A binder for this site on the dihydrofolate reductase of an Opitutae bacterium faces a mixed chemical problem. The surface is mostly strand and loop, with aromatic rings and prolines lying among acidic, basic and neutral polar groups. A partner has to cover the greasy parts without stranding a polar group or pressing like charges together.

The target sequence is: MINLIAACGHNRVIGYKGKLPWNIQEDWNYFLETTQDGILIMGRRCYEDFEKFASNRQVIALSRNPKHTFARARKSGSLNEAIEICRKKKKIAWICGGSEIYEEAIPIADRLYLTLIDAPFEGDVFFPPWEDTFRHELSSKEVHTAQYDLTFRVLEK

The starting design, a helical minibinder of 72 residues, is: MDYEKKYRKLGKKYAKHVKKAGKSQVKKQFNTFSAKELKEILKDLGITAVELYELEKYLEKNPDLFEEVLNE

Predicted starting complex, target first:
């Protein structure tokens, strides 16, 4: 099983100047709990932010540069290679971004786990259009925090 | 400050991007622009992502402006 997992604000914002534009503990907890038994697949920049948590997780970091190394992740030169590793290990593949990786993964993923943050954020990185591909909602859960309203959606093709 | 004049000018630029992408409805366009297209729109209009959200709300309330550009 191949899953995408992401959180976005208004207009599908997912990043600003190399960072998440928000710090929302409820979304972070959801991510960790939802993906705990799978293998995380992420781009180099996403891995750099995740590295301090990686020792307790199975992580594949994507890079085509032969000089790149990852202290707490397995390196893969392609998304397809990373997915095959997950298949052989009989583990769910969790694709965690960034934007270019999400775009490559949308045609081949089985499910989208999308947190909608009902707020505007400054951003220069965006989640790709998804509604024409993931047309069936499996579940939706609203969570109201002190600062934000969140909707945890699970969708499939 | 003449916010209405500013938003009409930006709205015409935004609508040209909508027309270039072959789109005809404001609500659908907000969901269908690629990540690359969104970056290009922000750069061309000289606005931030928060300002784009505000512009889109203005166009929802002022559909006649959007129709003017689409009928060129």
């Amino acid at each position: 099983m191949i899953n995408l997992i992401a959180a976005c604000g208004h207009n599908r914002v997912i990043g600003y100047k190399g960072k998440l534009p928000w710090n929302i503990q409820e979304d972070w907890n959801y991510f960790l709990e939802t993906t705990q038994d799978g293998i995380l697949i992420m781009g180099r920049r996403c891995y750099e932010d995740f590295e301090k948590f990686a020792s307790n997780r199975q992580v594949i970091a994507l890079s085509r540069n032969p000089k790149h190394t990852f202290a707490r992740a397995r390196k893969s030169g392609s998304l397809n290679e990373a997915i095959e590793i997950c298949r052989k290990k009989k583990k769910i593949a969790w694709i965690c971004g960034g934007s270019e990786i999400y775009e490559e993964a949308i045609p081949i993923a089985d499910r989208l786990y999308l947190t909608l943050i009902d707020a505007p954020f400054e951003g220069d990185v965006f989640f790709p259009p998804w509604e024409d591909t993931f047309r069936h909602e499996l579940s939706s859960k609203e969570v109201h925090t002190a600062q934000y309203d969140l909707t945890f959606r699970v969708l499939e093709k | 400050m003449d916010y209405e004049k500013k938003y009409r000018k930006l709205g015409k630029k935004y609508a040209k991007h909508v027309k270039k992408a072959g789109k005809s409805q404001v609500k659908k366009q907000f969901n269908t622009f690629s990540a690359k297209e969104l970056k290009e729109i922000l750069k061309d209009l000289g606005i931030t992502a928060v300002e784009l959200y505000e512009l889109e709300k203005y166009l929802e309330k002022n559909p006649d402006l959007f129709e003017e550009v689409l009928n060129e």

Nothing here is measured in a laboratory: structures and outcomes alike are computed.

At the start, the backbone of binder residues Phe30, Asn31 and Phe33 hydrogen-bonds to the target's Arg12. In the binder's third helix, Ala35, Leu38, Lys39 and Leu42 gather around the target's Phe126. The binder's Ala49 and Val50, in the fourth helix, lie along the target's Phe121 to Gly123, and its Tyr53 rests on the target's His10. Binder residues Thr48 and Glu56 hydrogen-bond to the target's Glu122 and Asn11, respectively. Each step mutates the binder, starting from the best design so far.

The first step changes Lys39 to Gln. Provided this mutation is present, the binder's hold on the target is predicted to tighten. Both side chains hydrogen-bond to the backbone of the target's Asp124 and lie against its Phe126, so the contacts alone do not explain the gain. Possibly a neutral amide is easier to shelter beside an aromatic ring than a charged amine, which is costly to strip of water. Gln39 is carried forward.

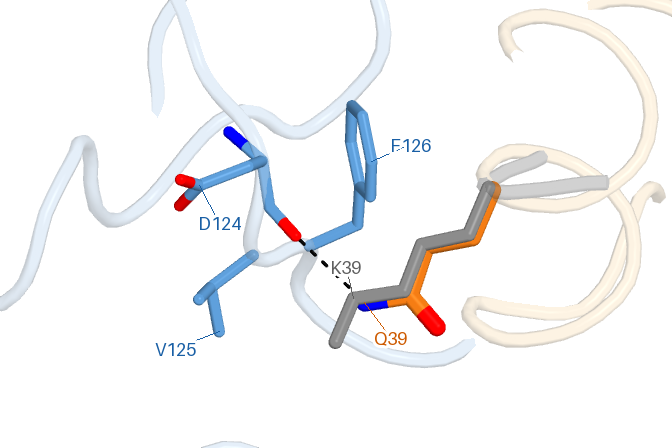
Lys39 to Gln beside the target's Asp124, Val125 and Phe126, with the old side chain gray, the new one orange and target residues blue. In every panel, a dashed line is a polar contact in that particular model; the description keeps to bonds found in a majority of the models.

The next step pairs Ala35 to Phe with Val50 to Arg. Next to the best design so far, this variant is predicted to bind much worse. Ala35 sits against the target's Phe126 and Val50 against its Phe121 and Glu122, but the variant cannot be placed reliably on the target. Two small side chains become large ones, so crowding is plausible at either position. Neither mutation is kept.

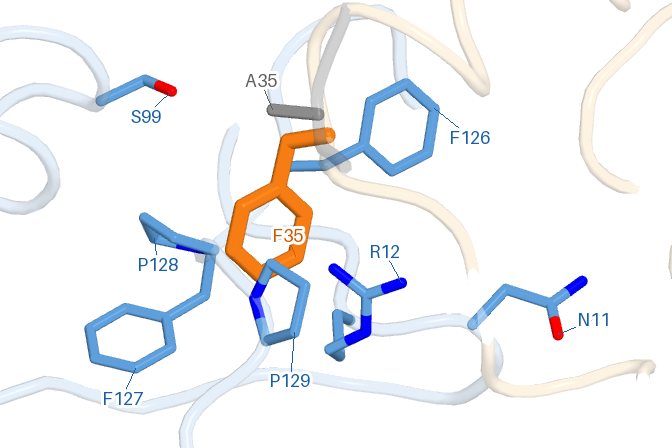
Ala35 to Phe, overlaid on the earlier design's pose, near the target's Arg12, Ser99 and Phe126 to Pro129.

Ala35 to Leu is then tried with Glu56 to Asn. If these mutations are made, binding is likely to be poorer. The binding mode again becomes uncertain. Leucine may be too bulky for alanine's place beside the target's Phe126, or the shorter, neutral asparagine may be a weaker partner for the target's Asn11. Both are dropped.

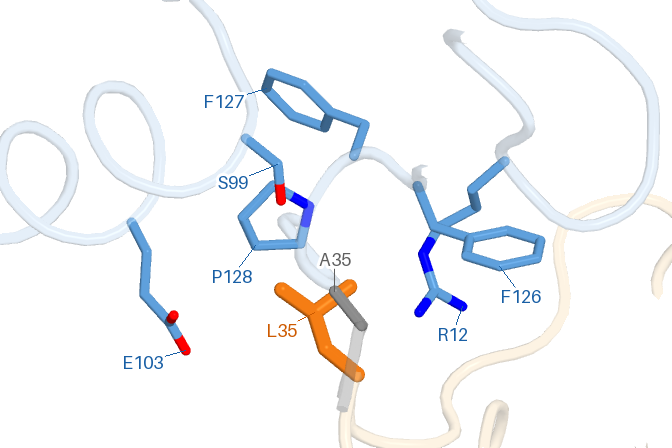
Ala35 to Leu near the target's Arg12, Ser99, Glu103 and Phe126.

Another step combines Ser34 to Lys with Glu56 to Leu. With both present, the binder's hold is expected to loosen sharply, and no dependable arrangement of the complex emerges. Ser34, in a binder loop, only grazes the target's Arg12 and Pro129, and a lysine there could bring positive charge near the arginine. Leucine at 56 cannot make a side-chain hydrogen bond to the target's Asn11. Either could be responsible, and the pair is set aside.

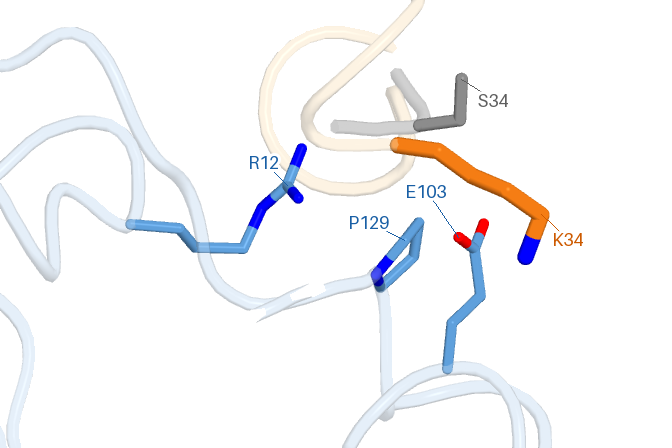
Ser34 to Lys, overlaid on the earlier design's pose, near the target's Arg12, Glu103 and Pro129.

Gln29 to Val comes next, together with Thr48 to Ser. Compared with the best design so far, the variant is predicted to bind much better. Position 29, in the second helix, makes no lasting contact with the target in either form. Ser48 keeps threonine's hydrogen bond to the target's Glu122 while giving up its packing there. New hydrogen bonds join the binder's backbone at Ala49 and Val50 to that glutamate, and at Ala49 to the target's Asn11, although the bond from the binder's Glu56 to Asn11 is lost.

The first turn of a helix has unpaired backbone NH groups that suit a carboxylate, and removing a methyl group may let the fourth helix settle against the glutamate. Val29 could also help by influencing the binder's fold, so the credit stays shared. Both are carried forward.

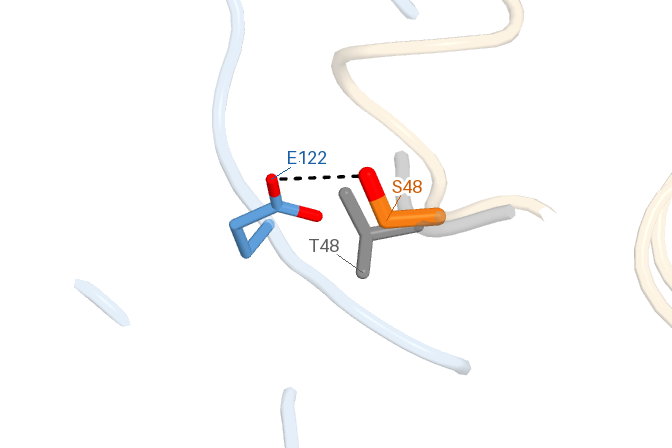
Thr48 to Ser beside the target's Glu122.

The following step makes Thr32 to Ser and Leu65 to Lys. With these mutations, binding is likely to be better. Residue 32 only brushes the target's Arg12 and Pro129 before and after, and residue 65, in the fifth helix, has no regular contact. Elsewhere, the binder's Leu52 now leans on the target's Asn11 and Glu56 regains its hydrogen bond to it, while Ser48 and Ala49 lose their hydrogen bonds to the target. This suggests a small shift in seating, but the contacts do not show which mutation helps. Both are kept.

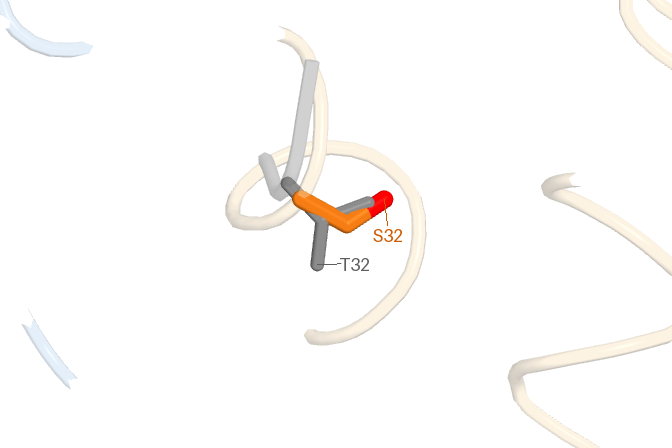
Thr32 to Ser, with no target residue close enough to be drawn.

Ser48 to Asp is tested alone. Provided it is present, the hold is predicted to loosen greatly. Serine by now makes only glancing contact with the target's Glu122, whereas aspartate puts a negative charge close to it. A hydrogen bond that the binder's Tyr53 has been making to the target's His10 also disappears. Repulsion between the carboxylates is the natural inference, and it shows how a position that contributes little can still do harm. Ser48 stays.

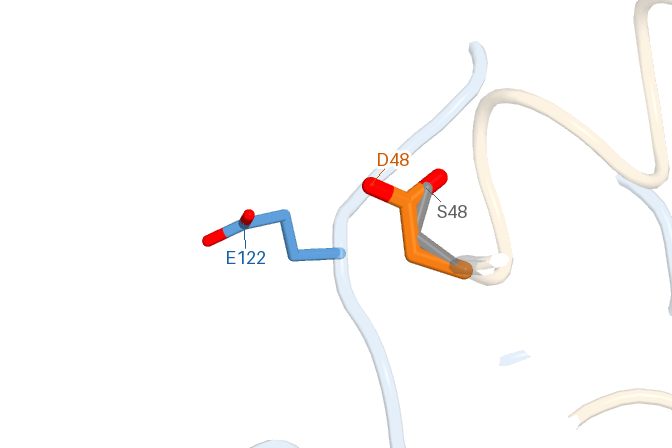
Ser48 to Asp beside the target's Glu122.

The next mutation is Leu52 to Lys. Next to the best design so far, this variant is expected to bind far worse. Leucine lies against the target's Asn11, but lysine scarcely reaches it. The binder gains some contacts, including a salt bridge from its Lys28 to the target's Asp132. However, Phe30 loses its backbone bond to the target's Arg12, Glu56 its bond to the target's Asn11, and Tyr53 its contact with the target's Pro120. Leucine's compact nonpolar shape seems to help seat the helix in a way that a flexible, charged chain does not, and it is retained.

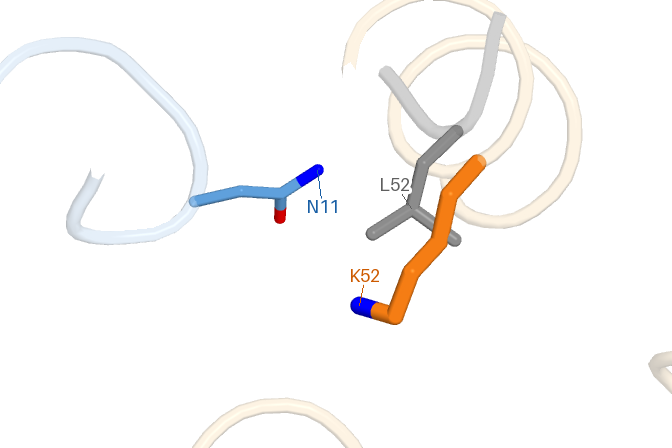
Leu52 to Lys beside the target's Asn11.

Phe33 to Gln alters the loop between the second and third helices. If it is made, binding is likely to be much poorer. The backbone hydrogen bond to the target's Arg12 survives, and the only contact lost is between the binder's Tyr53 and the target's Pro120, which hardly explains so large an effect. The ring may brace the binder's own structure, so a residue that binds through its backbone is not necessarily free to vary. Phe33 stays.

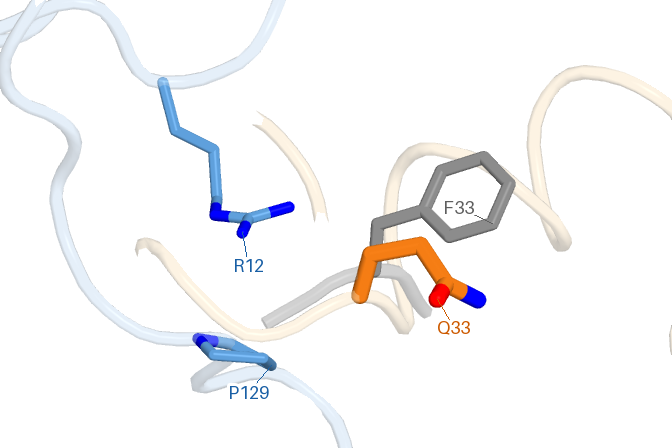
Phe33 to Gln near the target's Arg12 and Pro129.

Phe30 to Ile is then paired with Glu56 to Asp. With both present, the binder's hold is predicted to stay about the same. Ile30 lacks phenylalanine's backbone bond to the target's Arg12 and only skims that residue and Asn11. Asp56, though shorter than glutamate, still hydrogen-bonds to the target's Asn11. The binder also loses Leu52's contact with that asparagine and Tyr53's bond to the target's His10, so not every contact seems essential. Without a gain, the pair is not adopted.

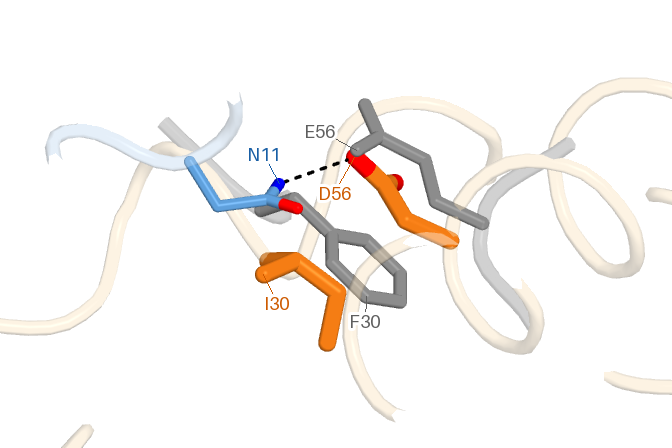
Phe30 to Ile and Glu56 to Asp, with the target's Asn11.

The next step joins Leu38 to Ser with Glu56 to Gln. Against the best design so far, the variant is predicted to bind worse. Ser38 still touches the target's Phe126, and Gln56 still hydrogen-bonds to its Asn11. The binder's Tyr53 gains contacts with that asparagine but loses its bond to the target's His10 and its contact with Pro120. Serine offers an aromatic ring much less nonpolar surface than leucine does, though the lost charge at 56 may also matter. Neither is kept.

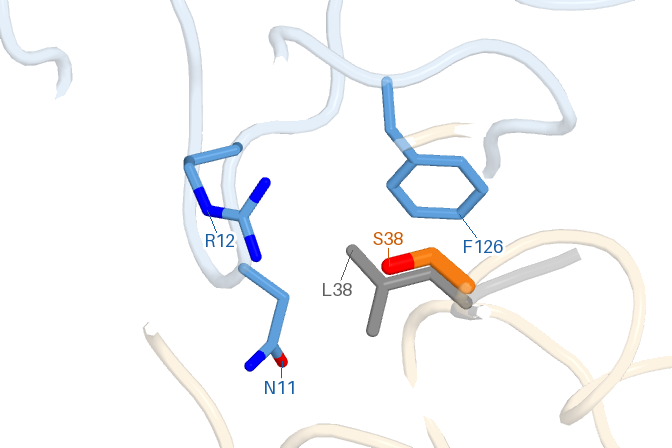
Leu38 to Ser near the target's Asn11, Arg12 and Phe126.

Leu52 to Ile and Glu56 to Val are tried together. If both are made, binding is likely to be far poorer. Ile52 still rests on the target's Asn11, but Val56 cannot replace glutamate's hydrogen bond and makes little contact. The binder's Tyr53 trades its bond to the target's His10 for a backbone bond to Asn11, and its Ala49 now meets the target's Phe126. Both new residues branch close to the backbone, which suits a helix less well and may add to the cost of losing a polar contact. Both are dropped.

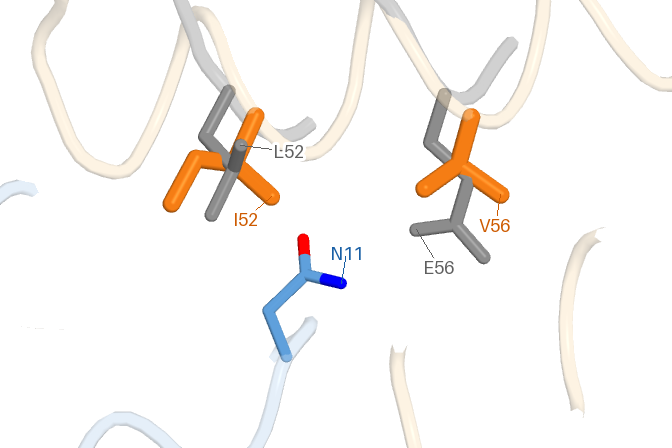
Leu52 to Ile and Glu56 to Val beside the target's Asn11.

Ala35 to Thr is combined with Val50 to Gln. With these in place, the hold is expected to weaken greatly. The variant has no trustworthy placement on the target. Both mutations add size and polarity where small nonpolar groups meet the target's rings, Phe126 for position 35 and Phe121 for position 50. A tight space at 35 would fit all three replacements tried there, though each came with a second mutation. The pair is discarded.

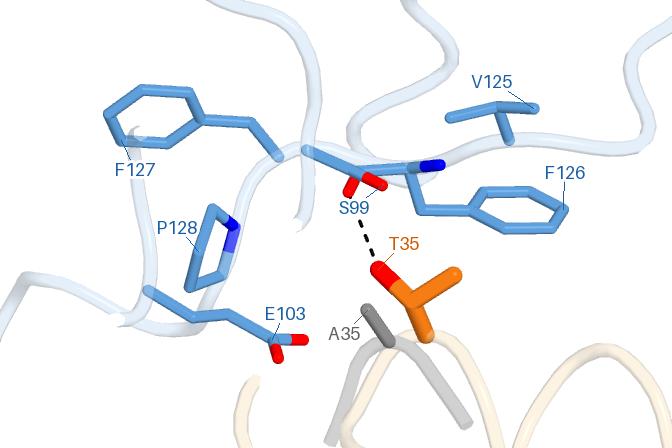
Ala35 to Thr near the target's Ser99, Glu103 and Val125 to Pro128.

Another step makes Phe33 to Ser and Ser34 to Asn. Next to the best design so far, this variant is predicted to bind much worse. Where the original loop hydrogen-bonds to the target's Arg12, the new one leaves the whole complex in doubt. Removing the ring at 33 was already costly alone and could be explanation enough, so little is learned about Asn34. Neither is carried forward.

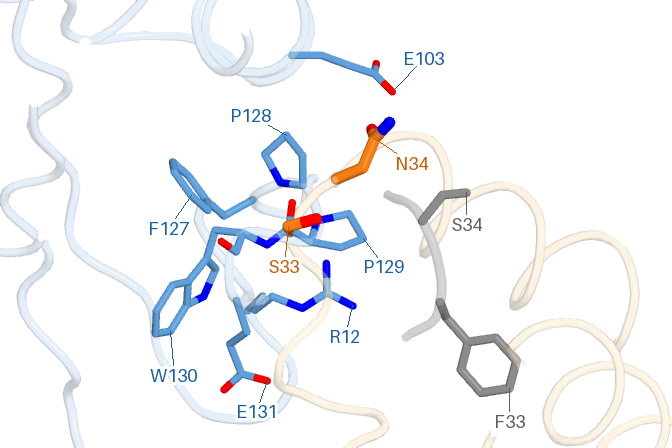
Phe33 to Ser and Ser34 to Asn, overlaid on the earlier design's pose, near the target's Arg12 and Phe127 to Glu131.

Val50 to Lys is next, with Leu52 to His. If these mutations are made, binding is likely to be much poorer. Locally they look reasonable: Lys50 keeps valine's contacts with the target's Phe121 and Glu122 and adds Pro120, while His52 replaces leucine's packing against the target's Asn11 with a hydrogen bond. But the binder's Glu56 loses its own bond to that asparagine, Ala49 leaves the target's Glu122, and Tyr53 shifts from the target's Pro120 to Asn11. The new bond may come at the expense of the helix's overall fit. Both are dropped.

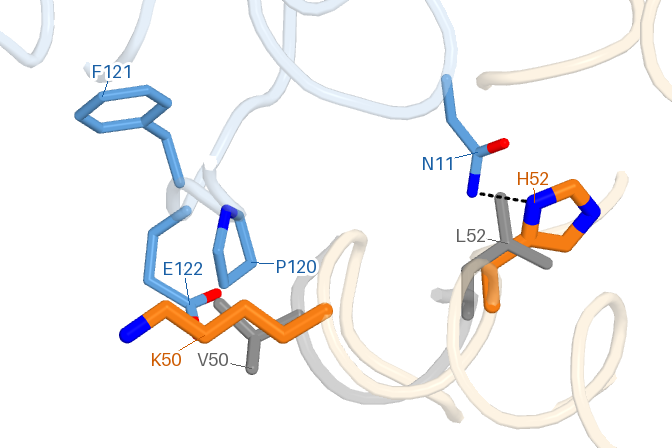
Val50 to Lys and Leu52 to His beside the target's Asn11, Pro120, Phe121 and Glu122.

Val50 to Lys is tried again, now with Tyr53 to Asn. Provided both are present, the binder's grip is predicted to hold about level. Lys50 again lies along the target's Pro120, Phe121 and Glu122. Asn53 reproduces tyrosine's hydrogen bond to the target's His10 and its packing against His10 and Pro120. Since lysine is tolerated here, His52 becomes the likelier cause of the preceding loss, although Asn53 could be compensating. The best design so far is unchanged.

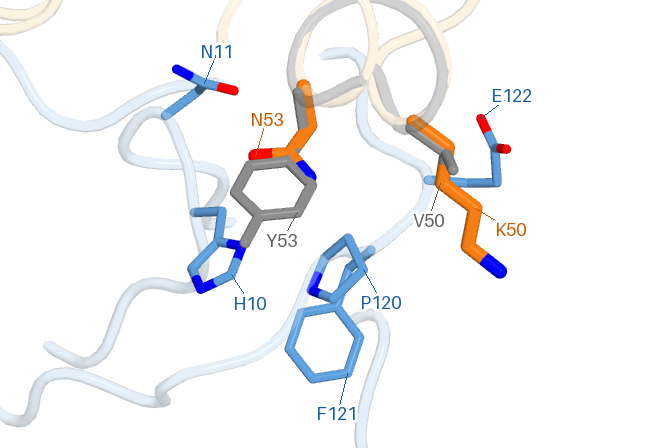
Val50 to Lys and Tyr53 to Asn near the target's His10, Asn11 and Pro120 to Glu122.

The next step pairs Ser32 to Gln with Phe33 to Tyr. Compared with the best design so far, the variant is expected to bind far worse. Its position on the target is too uncertain for contacts to explain the loss. Glutamine could crowd the spot where serine brushes the target's Arg12 and Pro129, or tyrosine's hydroxyl could be unwelcome where phenylalanine sits. If the latter is so, a ring alone is not enough at 33. Neither is kept.

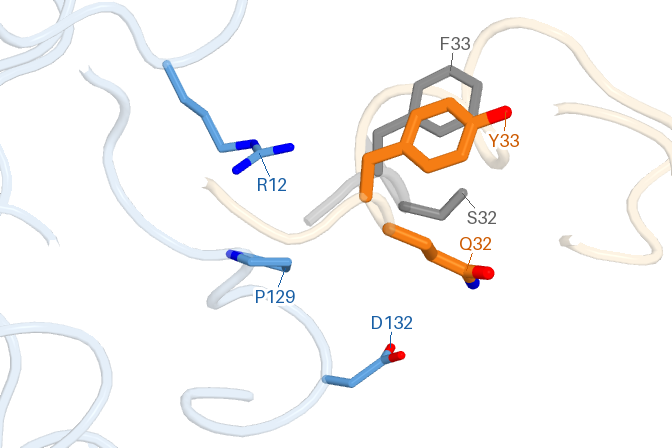
Ser32 to Gln and Phe33 to Tyr near the target's Arg12, Pro129 and Asp132.

The best design overall is the one from the sixth step, carrying Gln29 to Val, Thr32 to Ser, Lys39 to Gln, Thr48 to Ser and Leu65 to Lys. It is predicted to bind far better than the start, and its interface is modelled with confidence.

Its sequence is: MDYEKKYRKLGKKYAKHVKKAGKSQVKKVFNSFSAKELQEILKDLGISAVELYELEKYLEKNPDKFEEVLNE

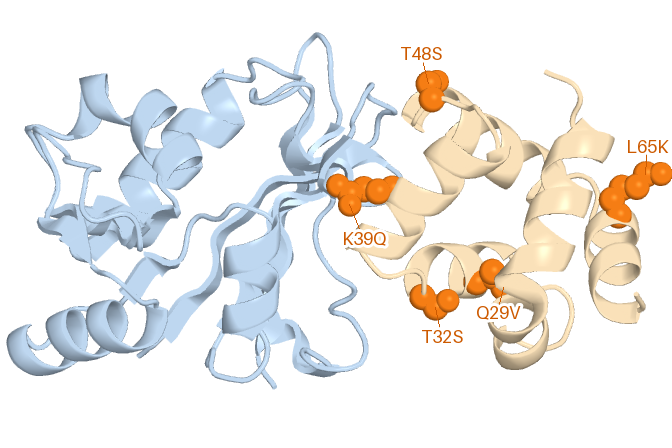
The whole final complex, with the target pale blue, the binder pale orange and the side chains that differ from the start as orange spheres.

The predictions favor a binder that holds this target in three places. The first is the target's Arg12, met by the binder's backbone at 30, 31 and 33. Phenylalanine is preferred at 33, probably for structural reasons, while 30 appears more forgiving. The second is the target's Phe126, surrounded by a small alanine at 35, nonpolar leucines at 38 and 42, and a neutral glutamine at 39 that also bonds to the backbone of the target's Asp124.

The third is the surface under the fourth helix. The binder's Ala49 and Val50 cover the target's Phe121 to Gly123, with lysine tolerated at 50 in one pairing and a small, uncharged residue favored at 48. The target's Asn11 is best met by leucine at 52 and an acidic hydrogen-bond acceptor at 56. Position 53 suits a side chain that can bond to the target's His10 and touch its Pro120, as tyrosine and asparagine both do.

The clearest things to avoid, each tested alone, are a negative charge at 48 beside the target's Glu122, lysine at 52 and glutamine in place of the ring at 33. On the less certain evidence of paired mutations, the predictions also disfavor anything larger than alanine at 35, serine at 38, histidine at 52 and a nonpolar side chain at 56.